What stands out on the patch of target where this binder sits? It is an arginine, a long positive charge at the edge of a surface that is otherwise largely greasy or neutral. A binder here has to answer that charge and also cover the oily ground beside it.

What is the target, and what is the starting point? The target is protein-L-isoaspartate carboxylmethyltransferase from Microbacterium, possibly only one domain of it. The binder is a 94-residue helical miniprotein.

Target sequence: MPYRTQAVLQDWLDEFRAEGHEIHAHVALQDGSDGRDTGLVIVRLVNATTEMFMQPIAPGDYHWEITLQARPHDSVIAPDQLDELSAELQRAADLCRFLQEKSAQHDREAESERRPSGSS

Starting binder: SMEAAREYIKEALERIRNYYEEESDVSEEEIEKLMKIAEELFEELMKELEKAKSVEEAFKLLNKYQGKLSLEQPMPPEKIFGIFMELKYIVKNQ

Folding the sequences together gives this model.
């Protein structure tokens, strides 16, 4: 229950985009041991030619973390590209906070569904 | 337990080898080189995990070696990140 499937994460990403947020992201399937499938949210930073990876800090945690992919080479960019990169970083942070909020809500809903039938 | 982590690492190494053999163009000679690097990194990780004094320290080590493996292995990032998420699960449930 605390695991969020690739399909659920894709739905949340689609919801974020439907709110008018332009972001180059997708959800890659993460196969877990014993069928605990989930997903890695991958964001491409066009103006830095690298990627960011988003996932929970740990299994079942609703807090998310971002990994900036190490890069083997320097990037040389113009000032306008730096402005665009700043906007990309802000959108990525917004996405991560959105996914963290959705994760917390999802966990609360899952907990409510596991209550004994006599409680209401 | 550290035993559970070691057992999972054997499984993870087999999954990495299977990826190279089934889903990549990497030559058999290059596969052996890449597997040796991965094995050495996981062995270093296990030595450091034995010294970790908290789950927080263990998670920092796992993130560090996730990064090292990602840099050294030409694999989709979700496969590597998935391995380390499972290791976090194992460590958290000790």
């Amino acid at each position: 229950m605390p695991y969020r499937t690739q399909a659920v994460l894709q739905d949340w990403l689609d919801e974020f985009r439907a709110e008018g947020h332009e972001i180059h992201a997708h959800v890659a399937l993460q196969d877990g041991s014993d069928g605990r499938d989930t997903g890695l949210v991958i964001v491409r930073l066009v103006n830095a030619t690298t990627e960011m990876f988003m996932q929970p800090i740990a299994p079942g945690d609703y807090h998310w973390e971002i990994t900036l992919q190490a890069r083997p080479h320097d990037s040389v960019i113009a000032p306008d590209q730096l402005d665009e990169l700043s906007a990309e970083l802000q959108r990525a942070a917004d996405l991560c906070r959105f996914l963290q909020e959705k994760s917390a809500q999802h966990d609360r809903e899952a907990e409510s569904e596991r209550r004994p039938s006599g409680s209401s | 337990s550290m035993e559970a982590a070691r057992e999972y690492i054997k499984e993870a190494l087999e999954r990495i080898r299977n990826y190279y053999e089934e889903e990549s163009d990497v030559s058999e000679e290059e596969i052996e080189k890449l597997m040796k690097i991965a094995e050495e990194l996981f062995e270093e990780l296990m030595k450091e995990l034995e010294k970790a004094k908290s789950v927080e320290e263990a998670f920092k080590l796992l993130n560090k070696y996730q990064g090292k493996l990602s840099l050294e292995q030409p694999m989709p990032p979700e496969k590597i990140f998935g391995i380390f998420m499972e290791l976090k699960y194992i460590v958290k449930n000790q």

How do the two meet at the start? The arginine is the target's Arg36, and the binder's Glu86 forms a salt bridge with it. Glu86 lies on helix 4, which supplies most of the contacts: Pro77 and Phe81 cover the target's Phe53, Met85 and Tyr89 lean on its Pro59, and Lys88 pairs with its Glu65. From helix 3, Phe59 rests on the target's Ala58. Every structure here is modelled, and whether a replacement helps, hurts or changes nothing is likewise computed, not measured.

What happens when helix 4 takes two replacements, proline 77 to leucine and lysine 88 to threonine? The mutant scores far below the running best, which stays as it is. Pro77 had touched the target's Phe53, while Lys88 had paired with Glu65 and hydrogen-bonded to the backbone of Ile57. Neither new side chain is placed reliably. Threonine has no charge to offer Glu65, a likely part of the loss, though the two replacements cannot be separated.

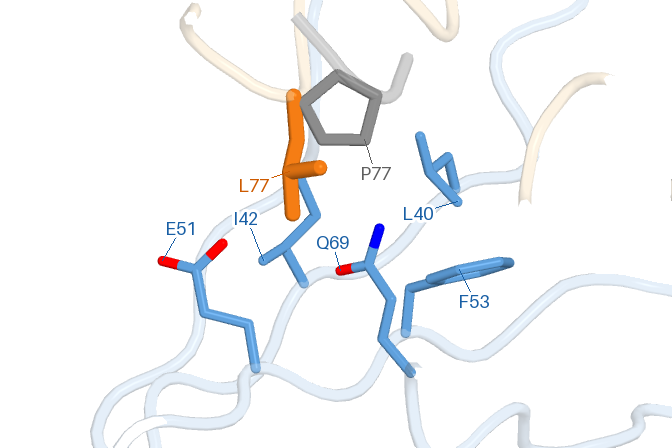
Proline 77 to leucine, old side chain gray and new one orange, with the target's Leu40, Ile42, Glu51, Phe53 and Gln69 in blue. Throughout, dashed lines are the polar contacts of just the one model drawn; only those that persist from model to model count as bonds in the text.

And glycine 82 to glutamate with lysine 88 to tyrosine, both on helix 4? This pair is a far poorer predicted binder than the running best, so it is dropped. Gly82 had only grazed the target's Gln30, and Lys88 had held Glu65 and the Ile57 backbone. The model trusts neither new contact. Tyrosine, like threonine, cannot replace lysine's positive charge, which may be part of the problem.

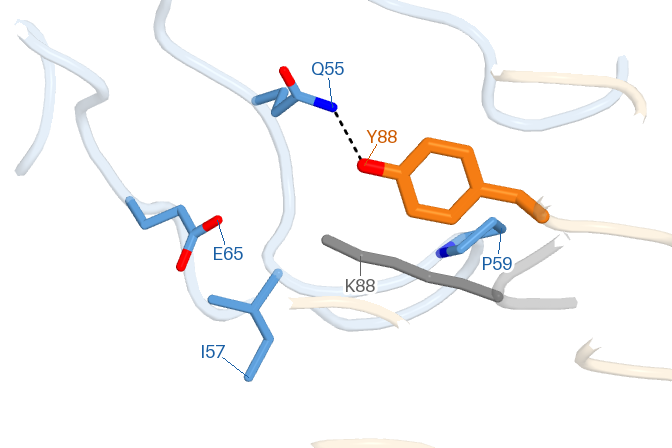
Lysine 88 to tyrosine, with the target's Gln55, Ile57, Pro59 and Glu65.

Does the design gain from phenylalanine 59 to tryptophan on helix 3 and glycine 82 to valine on helix 4? Predicted affinity decreases by a wide margin, and the running best is kept. Phe59 had lain against the target's Ala58, and Gly82 had sat close to Gln30 with almost no contact. Both replacements add bulk, and this may be more than the interface can take in, but the model gives no dependable position for either.

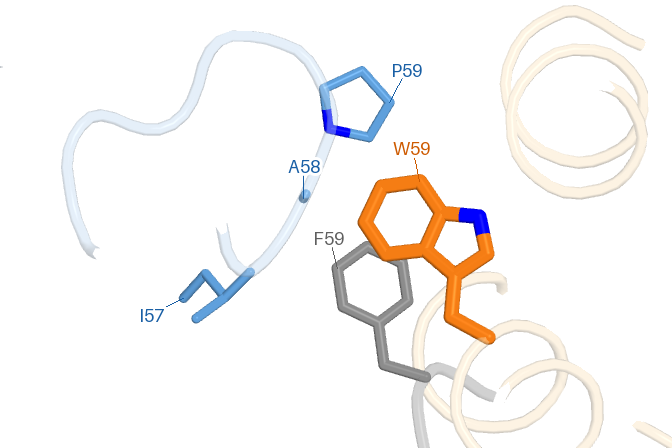
Phenylalanine 59 to tryptophan, with the target's Ile57, Ala58 and Pro59.

What of tyrosine 8 to leucine on helix 1, joined with glutamate 78 to tyrosine on helix 4? The mutant underperforms badly in silico, and the running best stands. Tyr8 had no lasting contact with the target, whereas Glu78 had lain along Ala28, Leu29 and Leu40. The bulkier, uncharged tyrosine may fit that strip less well, but its contacts are not predicted with confidence.

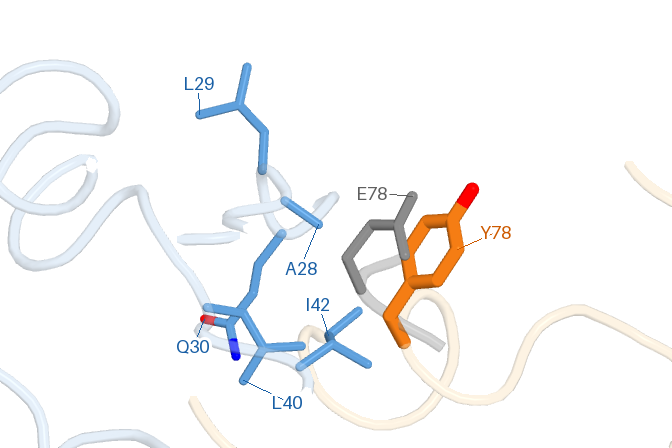
Glutamate 78 to tyrosine, with the target's Ala28, Leu29, Gln30, Leu40 and Ile42.

Can helix 4 accept proline 77 to alanine and tyrosine 89 to glutamate? The pair is predicted to be strongly harmful, and the running best is unchanged. Pro77 had covered the target's Phe53; Tyr89 had rested on Arg36 and Pro59. Glutamate could in principle attract Arg36, but it gives up the aromatic ring that lay on Pro59, a plausible cost. Neither new side chain settles in the model.

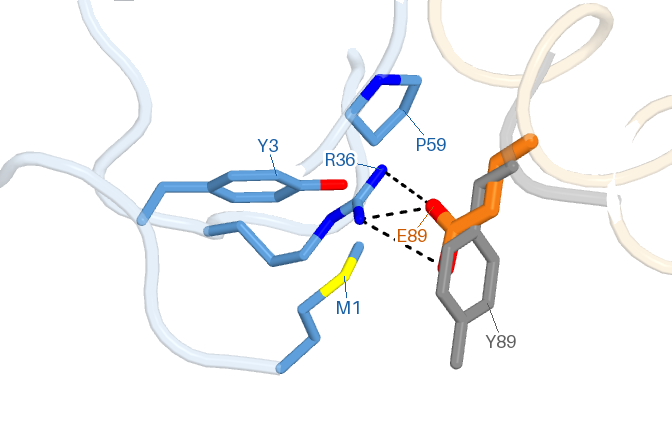
Tyrosine 89 to glutamate, with the target's Met1, Tyr3, Arg36 and Pro59.

How does the binder fare with phenylalanine 81 to leucine and glutamate 86 to tyrosine, also on helix 4? It scores below the running best, which carries on. Phe81 had filled the space by the target's Leu40, Phe53 and Thr67, and Glu86 had bridged to Arg36. Tyrosine brings no negative charge to meet that arginine, which probably matters, while leucine is greasy but smaller than phenylalanine. The model is unsure of both.

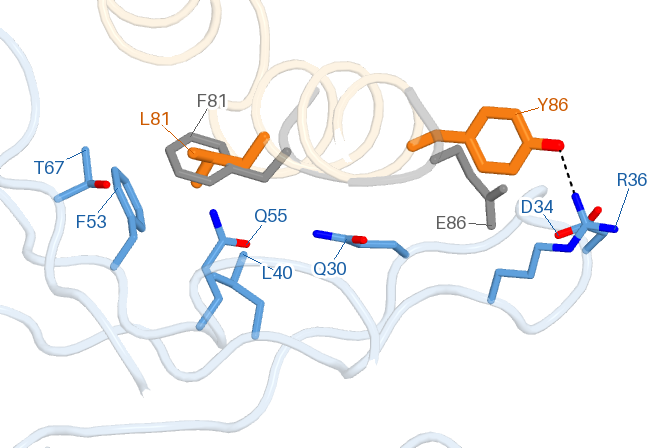
Phenylalanine 81 to leucine and glutamate 86 to tyrosine, with the target's Gln30, Asp34, Arg36, Leu40, Phe53, Gln55 and Thr67.

Suppose glycine 82 becomes glutamine and glutamate 86 becomes lysine: what then? The mutant is a far poorer predicted binder than the running best and is not carried forward. Gly82 had only skimmed the target's Gln30, but Glu86 had held Arg36 by opposite charge. Lysine puts a positive charge near a positive charge, so repulsion is a reasonable suspicion. No firm new contact appears for either residue.

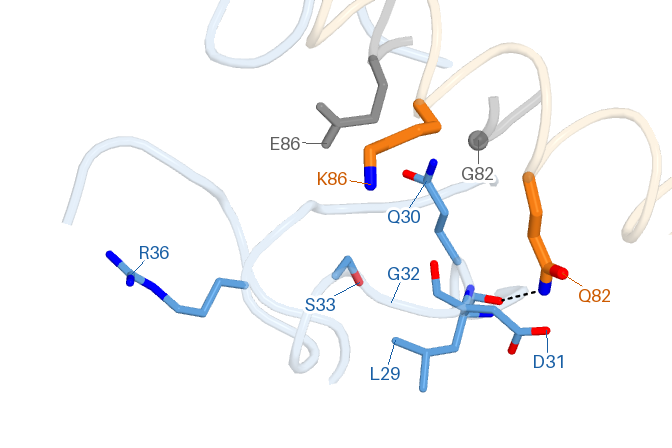
Glycine 82 to glutamine and glutamate 86 to lysine, with the target's Leu29, Gln30, Asp31, Gly32, Ser33 and Arg36.

What follows from phenylalanine 59 to tyrosine on helix 3 and lysine 92 to alanine near the end of helix 4? Predicted affinity decreases, and the running best remains. Phe59 had met the target's Ala58, and the side chain of Lys92 had hydrogen-bonded to the backbone of Pro59. Alanine cannot make that bond, a likely cost, while the added hydroxyl on residue 59 finds no dependable partner.

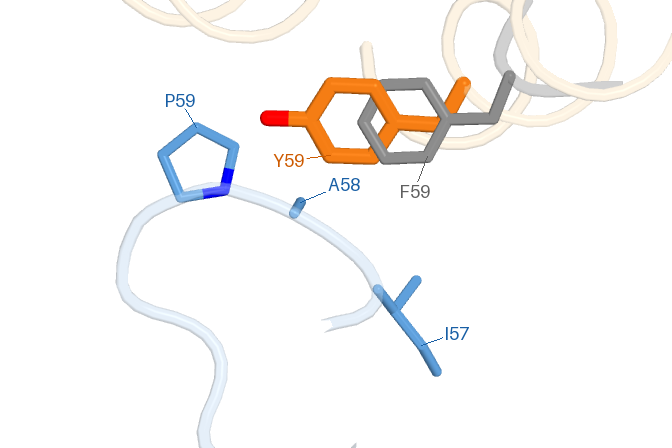
Phenylalanine 59 to tyrosine, with the target's Ile57, Ala58 and Pro59.

Would glutamate 11 to arginine on helix 1 and glycine 82 to lysine on helix 4 serve the binder? Together they fall far below the running best in silico, so they are set aside. Glu11 had no steady contact with the target, and Gly82 had come near Gln30. A long lysine where glycine had no side chain at all may crowd the helix against the target, but the model does not show a trustworthy contact.

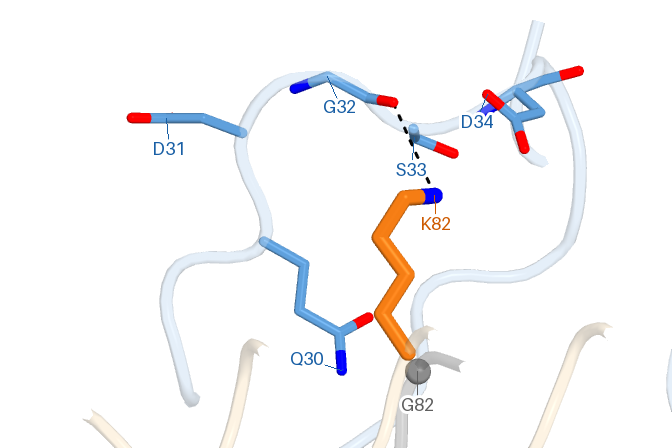
Glycine 82 to lysine, with the target's Gln30, Asp31, Gly32, Ser33 and Asp34.

What do phenylalanine 59 to leucine and glutamate 78 to histidine do together? The mutant scores below the running best, which is retained. This time the contacts can be followed. Leu59 still touches the target's Ala58, but His78 keeps only Ala28, where Glu78 had also reached Leu29 and Leu40. The binder's Asn63 gains a hydrogen bond to Glu65, while Lys88 loses its bond to the Ile57 backbone. The reduced coverage by residue 78 may explain part of the drop.

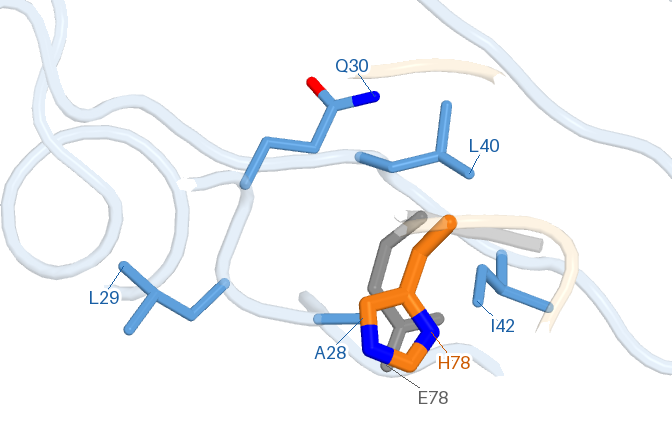
Glutamate 78 to histidine, with the target's Ala28, Leu29, Gln30, Leu40 and Ile42.

Is there a benefit in asparagine 63 to aspartate on helix 3 with tyrosine 89 to glutamate on helix 4? The combination is predicted to be strongly harmful, and the running best holds its place. Asn63 had come only close to the target's Glu65, and Tyr89 had covered Arg36 and Pro59. Aspartate sets a negative charge near a negative one, which could repel, and glutamate again lacks the ring. Neither is placed with confidence.

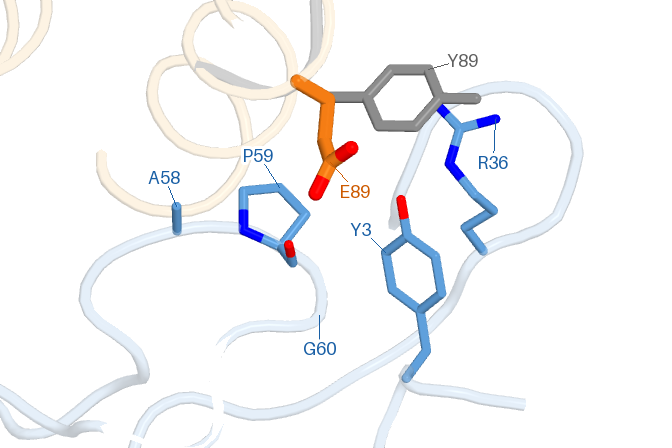
Tyrosine 89 to glutamate, the variant laid onto the earlier design's pose, with the target's Tyr3, Arg36, Ala58, Pro59 and Gly60.

What if glutamate 86 becomes aspartate and lysine 88 becomes leucine? The running best outperforms this mutant by far in silico and stays. Glu86 had bridged to the target's Arg36; Lys88 had bonded to Glu65 and the Ile57 backbone. Aspartate keeps the negative charge on a shorter side chain, while leucine abandons the positive charge altogether. The second change looks the more costly on chemistry alone, but the pair does not prove it.

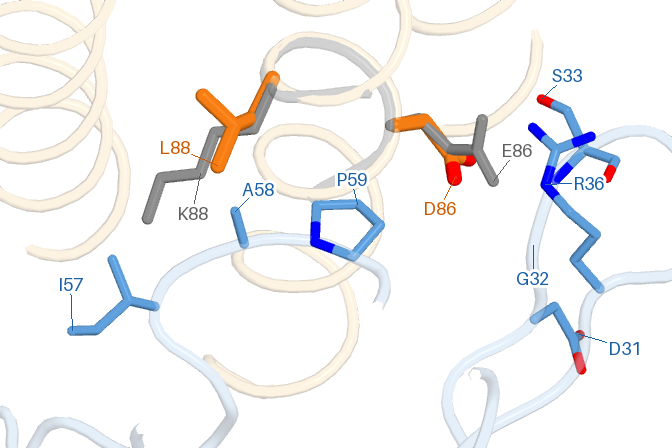
Glutamate 86 to aspartate and lysine 88 to leucine, the variant laid onto the earlier design's pose, with the target's Asp31, Gly32, Ser33, Arg36, Ile57, Ala58 and Pro59.

How do proline 77 to tryptophan and glutamate 86 to serine turn out? Predicted affinity decreases greatly, and the running best is untouched. Pro77 had sat on the target's Phe53, and Glu86 had paired with Arg36. Serine is polar but uncharged, so the salt bridge cannot form, a probable loss. Tryptophan is much larger than proline, and its contacts remain uncertain.

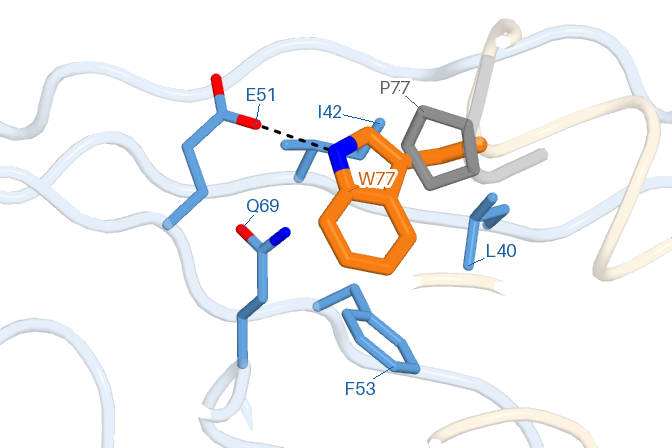
Proline 77 to tryptophan, with the target's Leu40, Ile42, Glu51, Phe53 and Gln69.

And phenylalanine 59 to methionine along with phenylalanine 81 to valine? The result is a far poorer predicted binder, and the running best survives. Phe59 had touched the target's Ala58, and Phe81 had covered Leu40, Phe53 and Thr67. Valine is greasy but much smaller than phenylalanine, so it probably leaves some of that surface uncovered. Neither new residue has a dependable pose.

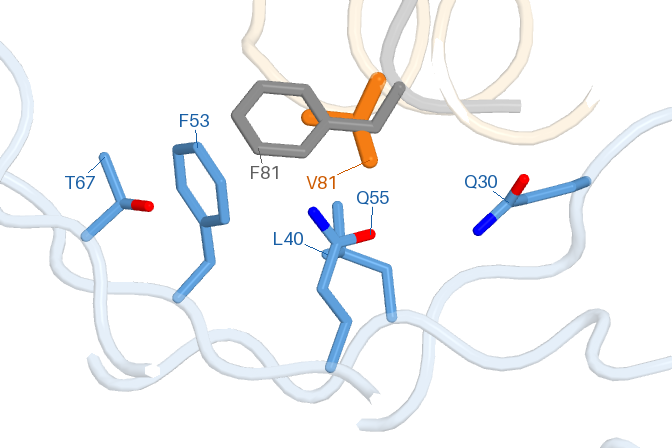
Phenylalanine 81 to valine, with the target's Gln30, Leu40, Phe53, Gln55 and Thr67.

What comes of methionine 85 to phenylalanine and lysine 92 to arginine, both on helix 4? The mutant scores above the running best and takes its place. Met85 had touched the target's Gln55, Ala58 and Pro59; Phe85 keeps these and adds Asp37 and Pro56. Residue 92 trades its bond to the Pro59 backbone for a salt bridge with Asp61. The unchanged Phe59 also reaches Ile57. Wider greasy contact and a new charge pair both fit the gain, whose shares are unknown.

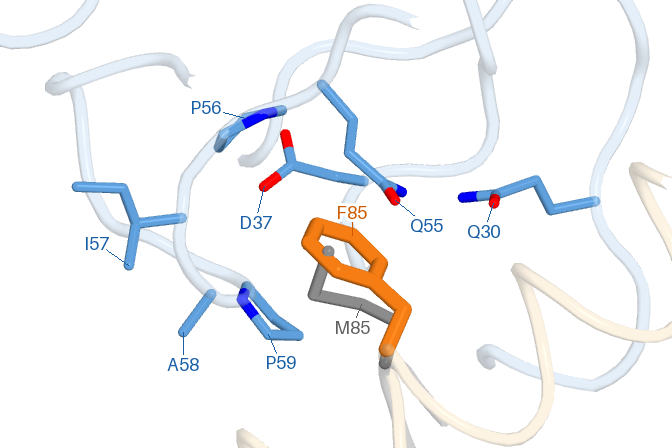
Methionine 85 to phenylalanine, with the target's Gln30, Asp37, Gln55, Pro56, Ile57, Ala58 and Pro59.

What do valine 55 to threonine and glutamine 66 to arginine, both on helix 3, bring to this new running best? They are predicted to be helpful, and the mutant becomes the running best in turn. Residue 55 has no steady target contact before or after. Gln66 had only brushed the target's Thr67, whereas Arg66 hydrogen-bonds to it. Elsewhere, Asn63 gains a hydrogen bond to Glu65 and Glu78 picks up Leu29, while Tyr89 lets go of Arg36. The added polar contacts may outweigh that loss.

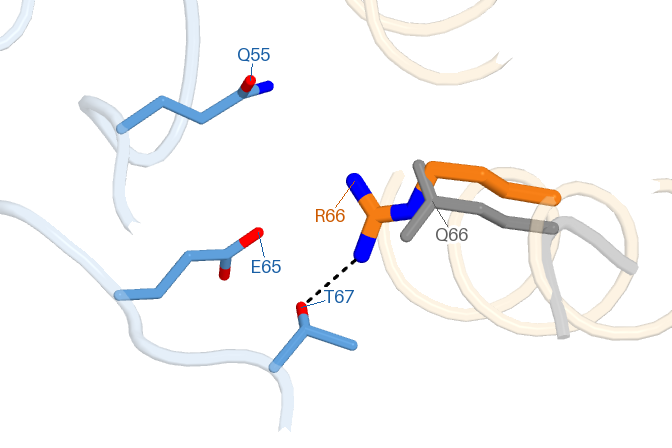
Glutamine 66 to arginine, with the target's Gln55, Glu65 and Thr67.

Do glutamate 86 to alanine and arginine 92 to lysine improve matters? The mutant underperforms the running best in silico and is not kept. Glu86 had bridged to the target's Arg36 and hydrogen-bonded to Tyr3; Ala86 merely touches Gly32. Arg92 had paired with Asp61, while Lys92 makes only faint contact with Ala58, Pro59 and Asp61. Losing two charge pairs at once is the likely reason.

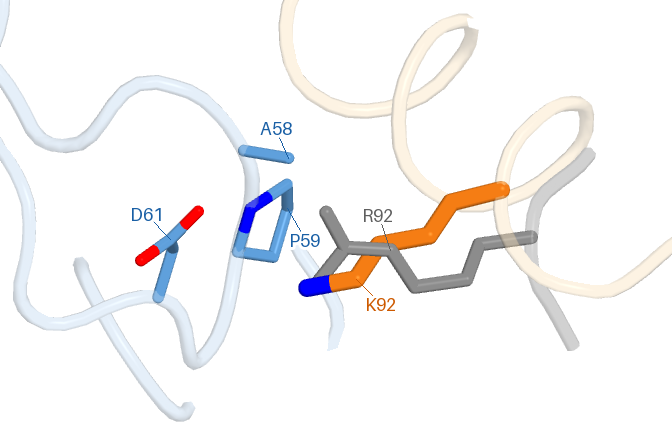
Arginine 92 to lysine, with the target's Ala58, Pro59 and Asp61.

Which design is best overall? It is the one carrying phenylalanine 85, arginine 92, threonine 55 and arginine 66, with a predicted score far above the start and a confidently modelled interface.

Final binder: SMEAAREYIKEALERIRNYYEEESDVSEEEIEKLMKIAEELFEELMKELEKAKSTEEAFKLLNKYRGKLSLEQPMPPEKIFGIFFELKYIVRNQ

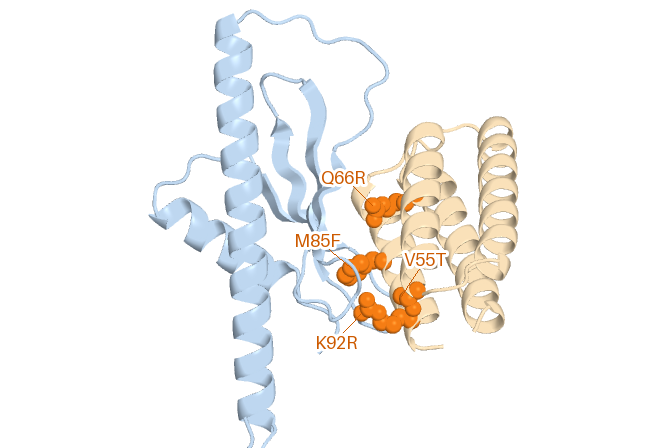
The whole final complex, target pale blue and binder pale orange, with the side chains that differ from the start as orange spheres.

What, then, does this target want from a binder? The predictions favor a helix 4 that pairs greasy contact with well-placed charge. At position 86 they favor glutamate, facing the target's Arg36 and Tyr3: tyrosine, lysine, aspartate, serine and alanine all came in mutants that scored lower. At 88 they favor lysine, for Glu65 and the Ile57 backbone. At 92, arginine reaches Asp61 in the best design, and neither alanine nor lysine appears in a mutant that gained.

Where does the greasy contact belong? Phenylalanine is favored at 81, over Leu40, Phe53 and Thr67, and at 85, beside Gln55, Pro56, Ala58 and Pro59. Phenylalanine 59 and tyrosine 89 suit the Ala58 and Pro59 side, and proline 77 suits Phe53. Glutamate 78 serves along Ala28, Leu29 and Leu40. On helix 3, asparagine 63 and arginine 66 add hydrogen bonds to Glu65 and Thr67.

What is best avoided? Side chains at position 82 are a poor bet, since glutamate, valine, glutamine and lysine all arrived in mutants that scored far lower; in the final model, glycine's backbone hydrogen-bonds to Gln30. Uncharged residues at 86 or 88 and smaller ones at 81 also look unwise. Because every mutant carried two replacements, these remain leanings about single positions, not proofs.